Interviewer: What is the target, and where does the binder sit?

Designer: It is a bAvd-like domain-containing protein from Desulfobacterales. The binder, a nanobody, sits against a helical face and the nearby N-terminus. Every structure and binding outcome here is computed, not measured.

Interviewer: Residues are numbered sequentially along each chain, without an antibody scheme.

The target is: MTLQTGDIHALTRVYDLLLWIIPVLEKYPKTQKFLLADRIETGLLDIQDLLLQAVYTKQKLQALHQSNMRLEQIRFLIRLSKDLRFLGLKQYEHASGRVDEIGREIGGWIRHCRGRETQ

The starting nanobody is: DVQLQESGGGSVQAGGSLTLSCTASGLNFRFMILGWYRQAPGKERELIATISSRGKPIYKDSVQGRFIITRDNTGDNTKSTVTLQMNRLKPEDTAVYYCNTLIVLYMRSTWGQGTRVTVSS

The predicted pose of the binder on its target:
Amino acid sequence: MTLQTGDIHALTRVYDLLLWIIPVLEKYPKTQKFLLADRIETGLLDIQDLLLQAVYTKQKLQALHQSNMRLEQIRFLIRLSKDLRFLGLKQYEHASGRVDEIGREIGGWIRHCRGRETQ
Amino acid sequence: DVQLQESGGGSVQAGGSLTLSCTASGLNFRFMILGWYRQAPGKERELIATISSRGKPIYKDSVQGRFIITRDNTGDNTKSTVTLQMNRLKPEDTAVYYCNTLIVLYMRSTWGQGTRVTVSS
């Protein structure tokens, strides 16, 4: 079992976002910590688990597509956090940019897997 | 910087058991995926088991069912203890065993000295 450069990049981007966003989520209003902040944190940890699964399995596309679906849910929750004013504009832009980086890494990984299937 | 120290290696006969320990310290281990690697003489270092930040293990086929990885994240997100329980050991398990993060080069993690495991037939 050998890690590929794309595997490392995707996992690294998720770790970076977790490191940055968890202290931010801890500052959400009490009533929203368990409904919104927890869902964002859990969703990112789910993506980490799915990407790790993709490292170990031949059925990489399933885990990668599931990761993408979870990432879109997180993007929505981050936008909702901004609209509810739990994130400032700078925080929202930073979080959104990191989500975009994760999406690009997962997308590249998917294209790599499909390239082998069609070429 | 991440600091790693392995222990628990030794010599055993085939069929025996050993438990390896790793103490990892540094920034924010709470969210890191940690793993055990091994390097047999003349071979490249290989990843054999990982444990997610939430404690979910995954194993390489060659050790599945024989090795058990666990982790204990103590307190303040700055320390983690990772354990590899190795059962029904085979001579081909002879190697120096290392623990590290999955993204070792990116996180500026350095390899420890490792812990030597020798399995006699």

Each mutant is built on and compared with the template, the best design so far. Does L27K+S53H improve predicted binding?

Designer: No, it makes it far worse. In the template, CDR1's Leu27 grazes target Tyr15, and CDR2's Ser53 hydrogen-bonds to target Gln48. The mutant has no reliable pose, so the cause is unclear.

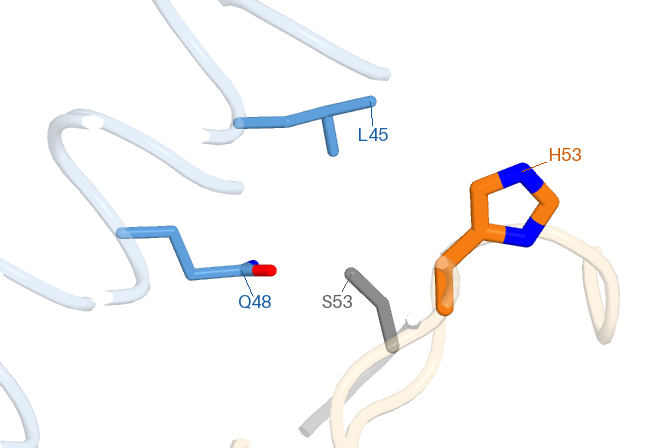
S53H near target Leu45 and Gln48, with the old side chain gray, the new orange and target residues blue. The close-ups each come from a single predicted structure, whose polar contacts are dashed; some don't hold up in repeat predictions, and the text doesn't count them.

Interviewer: Does K56L+I58L strengthen binding?

Designer: Yes, greatly, in the prediction, and it becomes the template. In CDR2, position 56 trades a salt bridge with target Asp49 for packing against Asp49 and Gln53. Leu58 keeps isoleucine's contacts with target Leu52 and Tyr56 and adds Gln53. Binder Ser52 also gains a hydrogen bond to Asp49. The leucines may cover this helix more snugly.

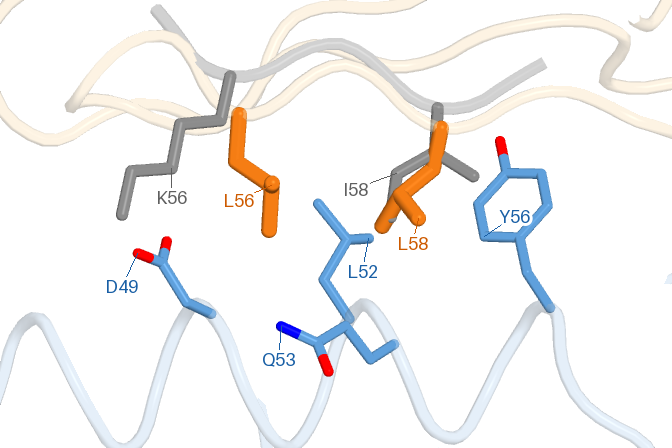
K56L and I58L with target Asp49, Leu52, Gln53 and Tyr56.

Interviewer: Is L56K+Y106E a neutral change?

Designer: No, it is predicted to be detrimental. Lys56 restores the salt bridge to target Asp49, but its Gln53 packing and binder Ser52's hydrogen bond disappear. In CDR3, Tyr106 lies against target Tyr15, whereas glutamate touches Ile8. Regaining the charge pair apparently cannot offset the losses.

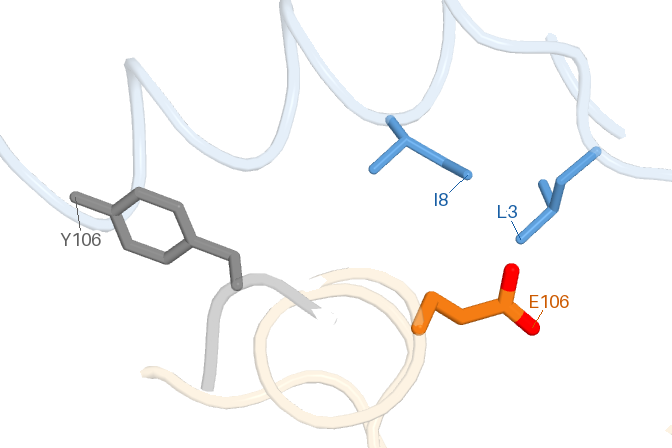
Y106E near target Leu3 and Ile8, with the old binder overlaid on the new pose.

Interviewer: Is I33A+S53A an improvement or a regression?

Designer: A predicted improvement, and the new template. CDR1's Ala33 keeps isoleucine's contact with target Leu52 but lets go of Gln48. Binder Ala53 loses serine's side-chain hydrogen bond to Gln48 while keeping the backbone one. Lost contacts don't explain a gain, though smaller side chains may seat more easily.

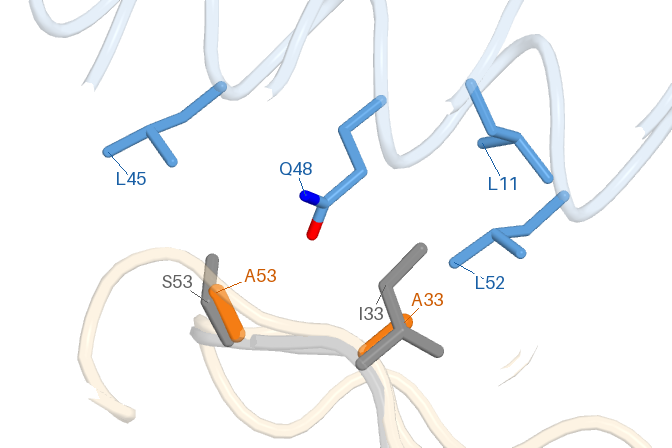
I33A and S53A with target Leu11, Leu45, Gln48 and Leu52.

Interviewer: Does T50G+I103M improve binding?

Designer: No, the modelled binding is far worse. CDR2's Thr50 packs against target Leu52 and Tyr56 and hydrogen-bonds to the latter; glycine makes no lasting contact. CDR3's Met103 retains target Leu11 and Tyr15 but loses isoleucine's contact with Thr12. Either loss could matter.

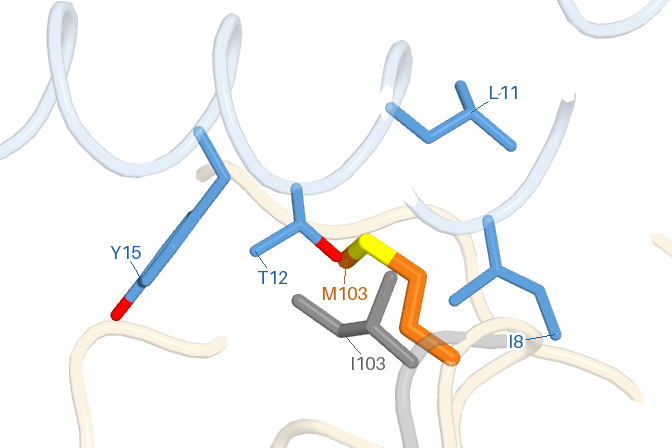
I103M with target Ile8, Leu11, Thr12 and Tyr15.

Interviewer: Does F31L+S52A strengthen binding?

Designer: No, it is expected to get much weaker. CDR1's Leu31 keeps phenylalanine's contacts with target Tyr15, Ile22 and Gln48, though with less surface to offer. CDR2's Ala52 lacks the hydroxyl that bonds to target Asp49, and binder Thr50 loses its backbone bond to target Tyr56. The missing hydrogen bonds are plausible culprits.

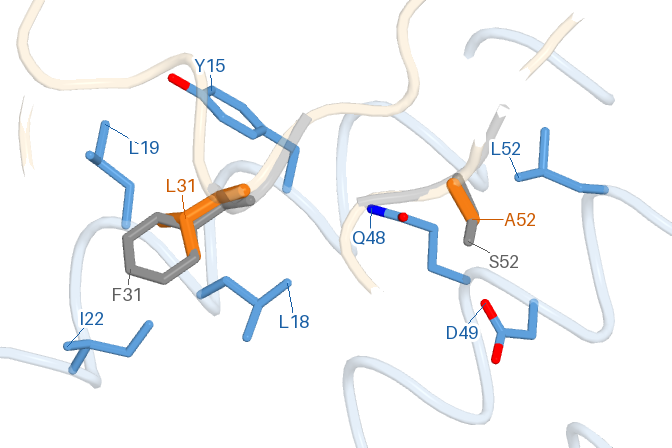
F31L and S52A with target Tyr15, Ile22, Gln48 and Asp49.

Interviewer: Is T50V+L58V neutral?

Designer: No, it is computed to be strongly detrimental. Binder Val50 mimics threonine's shape and still packs on target Leu52 and Tyr56, but the hydrogen bonds to Tyr56 vanish. The shorter Val58 no longer reaches target Gln53. This patch seems to need more than nonpolar contact alone.

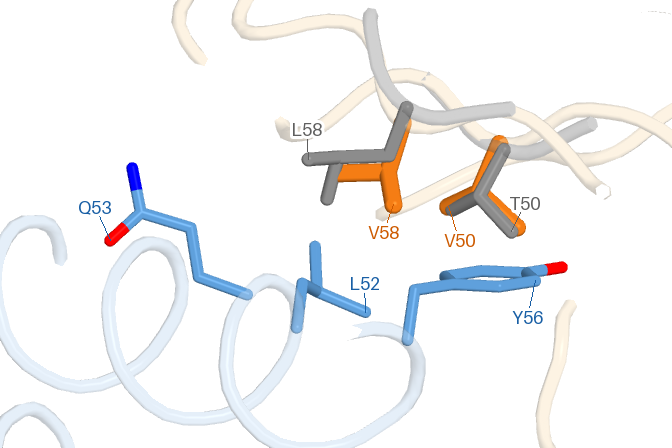
T50V and L58V with target Leu52, Gln53 and Tyr56.

Interviewer: Is A53S+Y106F a gain or a setback?

Designer: A large predicted setback. In the template, Ala53's backbone bonds to target Gln48, while Tyr106 touches target Thr12 and hydrogen-bonds to Asp16. Phenylalanine lacks tyrosine's hydroxyl, but with no trustworthy pose I can't blame either change.

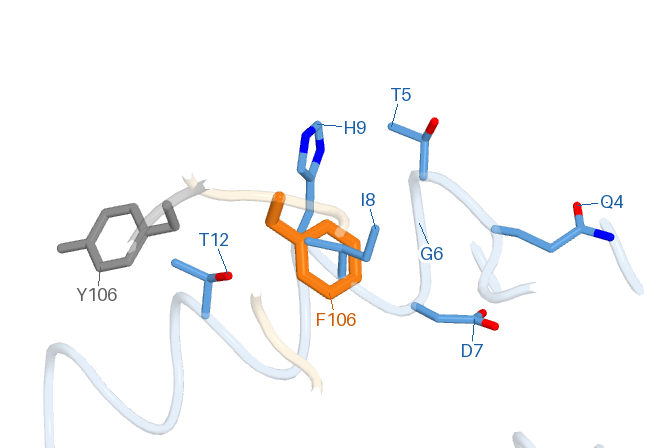
Y106F near target Ile8, His9 and Thr12, with the mutant overlaid on the earlier pose.

Interviewer: Does M32R+I103R improve binding?

Designer: No, the prediction is far worse. CDR1's Met32 rests on target Tyr15, and CDR3's Ile103 on Leu11, Thr12 and Tyr15. With the arginines, no dependable pose emerges. Long, charged side chains probably suit this largely nonpolar patch poorly.

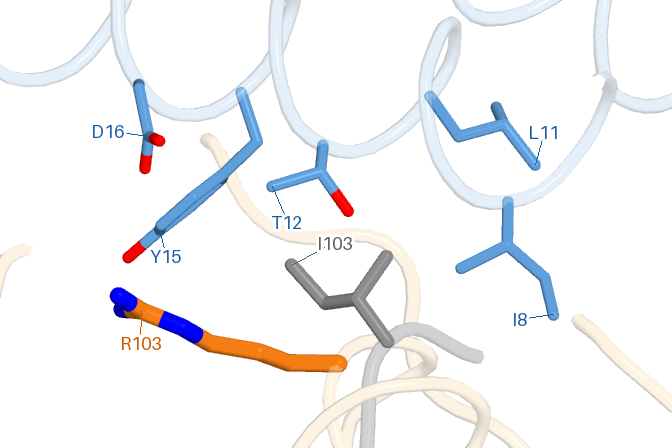
I103R near target Leu11, Thr12, Tyr15 and Asp16.

Interviewer: Does L56I+L102M strengthen binding?

Designer: No, predicted binding gets weaker. CDR3's Met102 extends leucine's contact with target Leu3 to Leu11 and Leu52. However, Ile56, branching nearer the backbone, loses target Gln53 and only brushes Asp49, and binder Tyr106 leaves target Asp16. Extra contacts in one place evidently need not repay losses elsewhere.

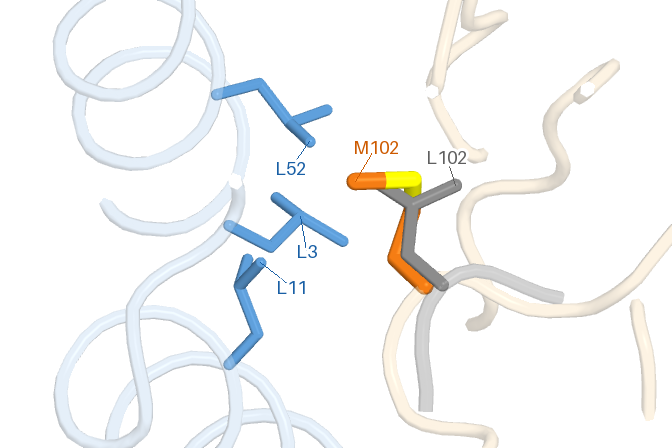
L102M with target Leu3, Leu11 and Leu52.

Interviewer: Is M32A+V104Y neutral?

Designer: No, it is predicted to be beneficial and becomes the template. Binder Ala32 still touches target Tyr15. In CDR3, Val104 has no stable contact, whereas Tyr104 packs on target Thr12 and Tyr15, bonds to Thr12 through its backbone, and takes over the Asp16 hydrogen bond from binder Tyr106. Binder Leu27 and Asn28 also engage Tyr15. Alanine may make room for the ring, though neither change appears alone.

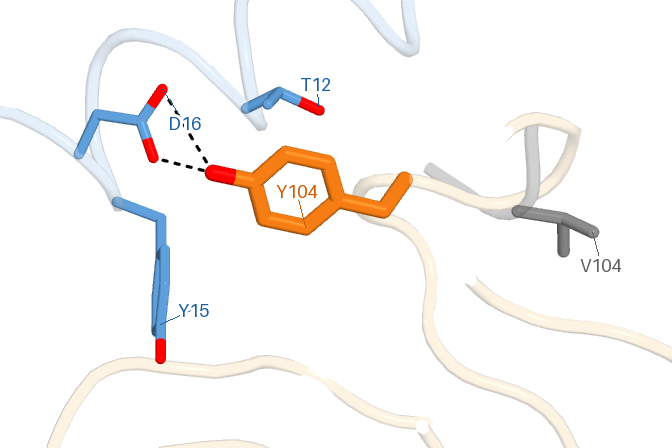
V104Y with target Thr12, Tyr15 and Asp16, with the old binder overlaid on the new pose.

Interviewer: Is A32F+L56K an improvement or a regression?

Designer: A large computed regression. Phe32 touches target Tyr15 as alanine does, but binder Leu27 and Asn28 lose hold of that residue, and Tyr104 loses its backbone bond to target Thr12, suggesting crowding. Lys56 gives up leucine's packing and merely grazes target Asp49, with no salt bridge this time.

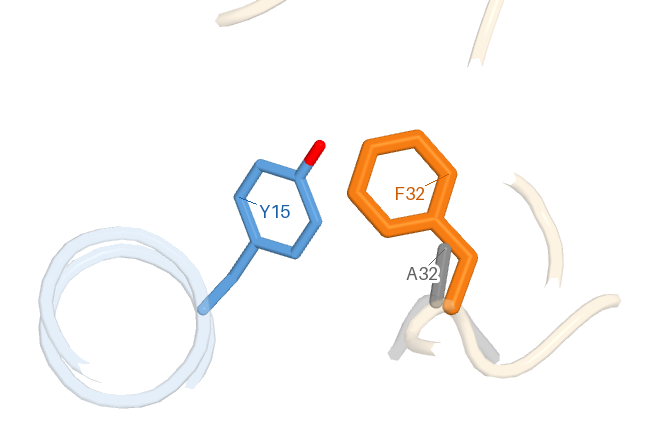
A32F beside target Tyr15.

Interviewer: Does L102P+Y104L improve binding?

Designer: No, it is modelled as far worse. Binder position 102 swaps target Leu3 for Leu52. Leu104 only skims target Thr12, losing tyrosine's Tyr15 packing and both hydrogen bonds, although binder Ile103 picks up a backbone bond to Thr12. Leucine cannot replace a ring and hydroxyl, and proline may also distort CDR3.

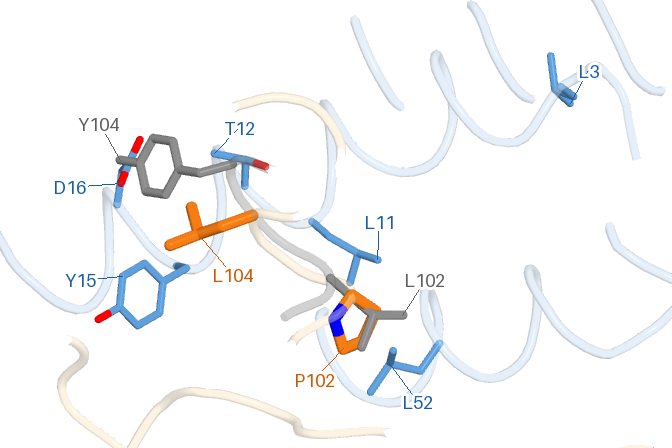
L102P and Y104L with target Leu3, Thr12, Tyr15, Asp16 and Leu52.

Interviewer: Does A53P+Y59H strengthen binding?

Designer: No, it is expected to weaken. Binder Pro53 loses alanine's backbone hydrogen bond to target Gln48, consistent with proline having no amide hydrogen. CDR2's position 59 scarcely meets target Tyr56 with either side chain, so proline is the likelier cause.

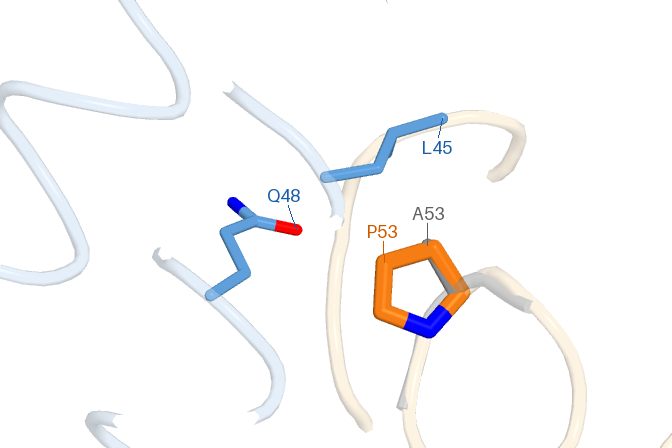
A53P near target Leu45 and Gln48.

Interviewer: Is R30E+R54I neutral?

Designer: No, it is predicted to be very detrimental. CDR1's Arg30 forms a salt bridge with target Glu41, while CDR2's Arg54 pairs with Asp46 and Asp49 and bonds to Leu45's backbone. The mutant yields no credible pose. Removing both positive charges and adding a negative one probably suits this acidic stretch badly.

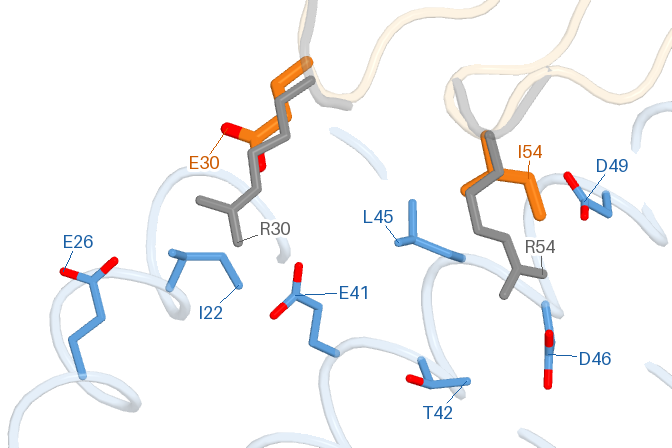
R30E and R54I near target Glu41, Leu45, Asp46 and Asp49, with the mutant overlaid on the earlier pose.

Interviewer: Is F29I+Y106G an improvement or a regression?

Designer: Neither; it is predicted to perform on par, and the template stays. CDR1's position 29 makes no lasting contact either way, and Gly106 loses tyrosine's packing on target Ile8. Binder Arg30's salt bridge and the Leu27 and Asn28 contacts with target Tyr15 also go, so these seem dispensable here.

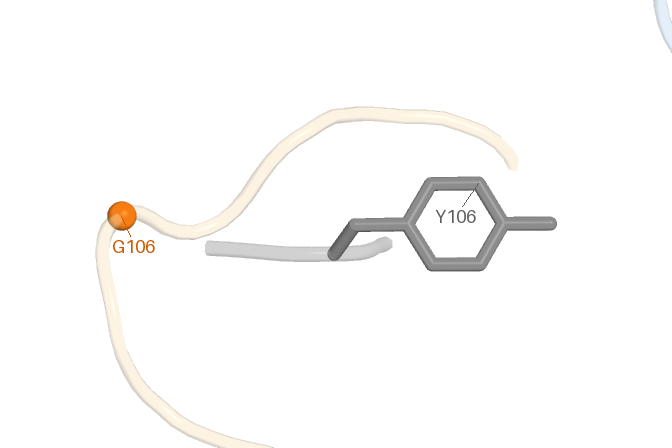
Y106G, with the old binder overlaid on the new pose and no target residue close enough to draw.

Interviewer: Does F31Y+A53N improve binding?

Designer: No, the computed binding is far worse. Binder Tyr31 keeps most of phenylalanine's contacts but loses target Leu19, and its hydroxyl may be unwelcome among nonpolar residues. The larger Asn53 loses alanine's backbone bond to target Gln48. Either could contribute.

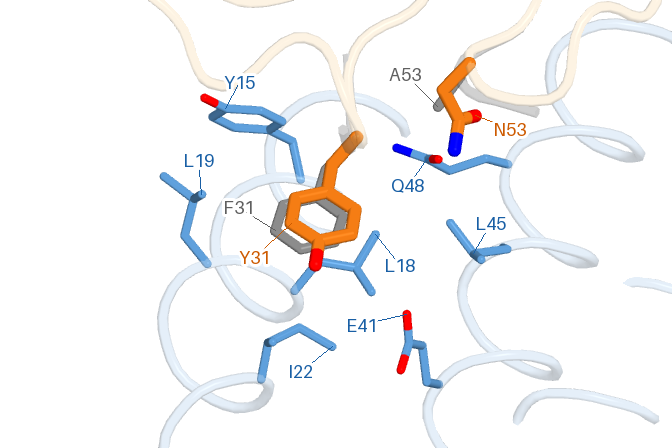
F31Y and A53N with target Tyr15, Leu18, Leu19, Ile22 and Gln48.

Interviewer: Which design comes out best overall?

Designer: The one carrying M32A+I33A+S53A+K56L+I58L+V104Y. Its modelled interface is confident, and it is predicted to bind far better than the start.

Its sequence is: DVQLQESGGGSVQAGGSLTLSCTASGLNFRFAALGWYRQAPGKERELIATISARGLPLYKDSVQGRFIITRDNTGDNTKSTVTLQMNRLKPEDTAVYYCNTLIYLYMRSTWGQGTRVTVSS

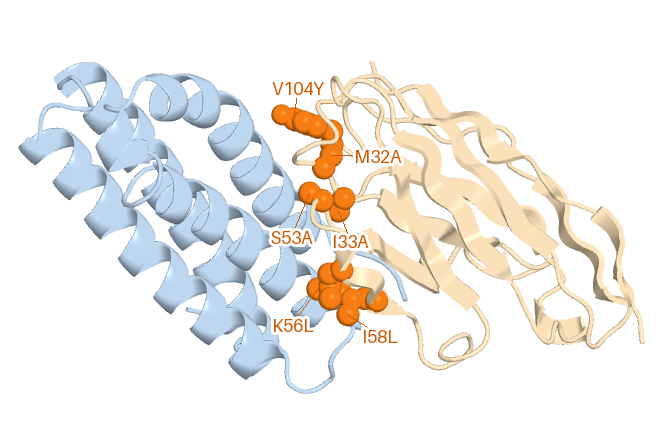
The final complex, with the target pale blue, the binder pale orange and side chains that differ from the start as orange spheres.

Interviewer: So what does this target want from a binder?

Designer: Changes come in pairs, so individual preferences are inferences. Around target Tyr15, the predictions favor binder Phe31 and Ile103 for nonpolar packing, a small residue at 32, and Tyr104 reaching Asp16. Along the target helix from Glu41 to Tyr56, they favor binder leucines at 56 and 58, hydroxyls at 50 and 52, and alanines at 33 and 53, keeping the backbone bond from 53 to Gln48. They also support positive charge facing that helix's acidic residues, particularly Arg54. Positions 29 and 106 look tolerant in the final design.

They disfavor larger residues or proline at 53, lysine or isoleucine at 56, an aromatic ring at 32, and arginines in the nonpolar patch around target Tyr15.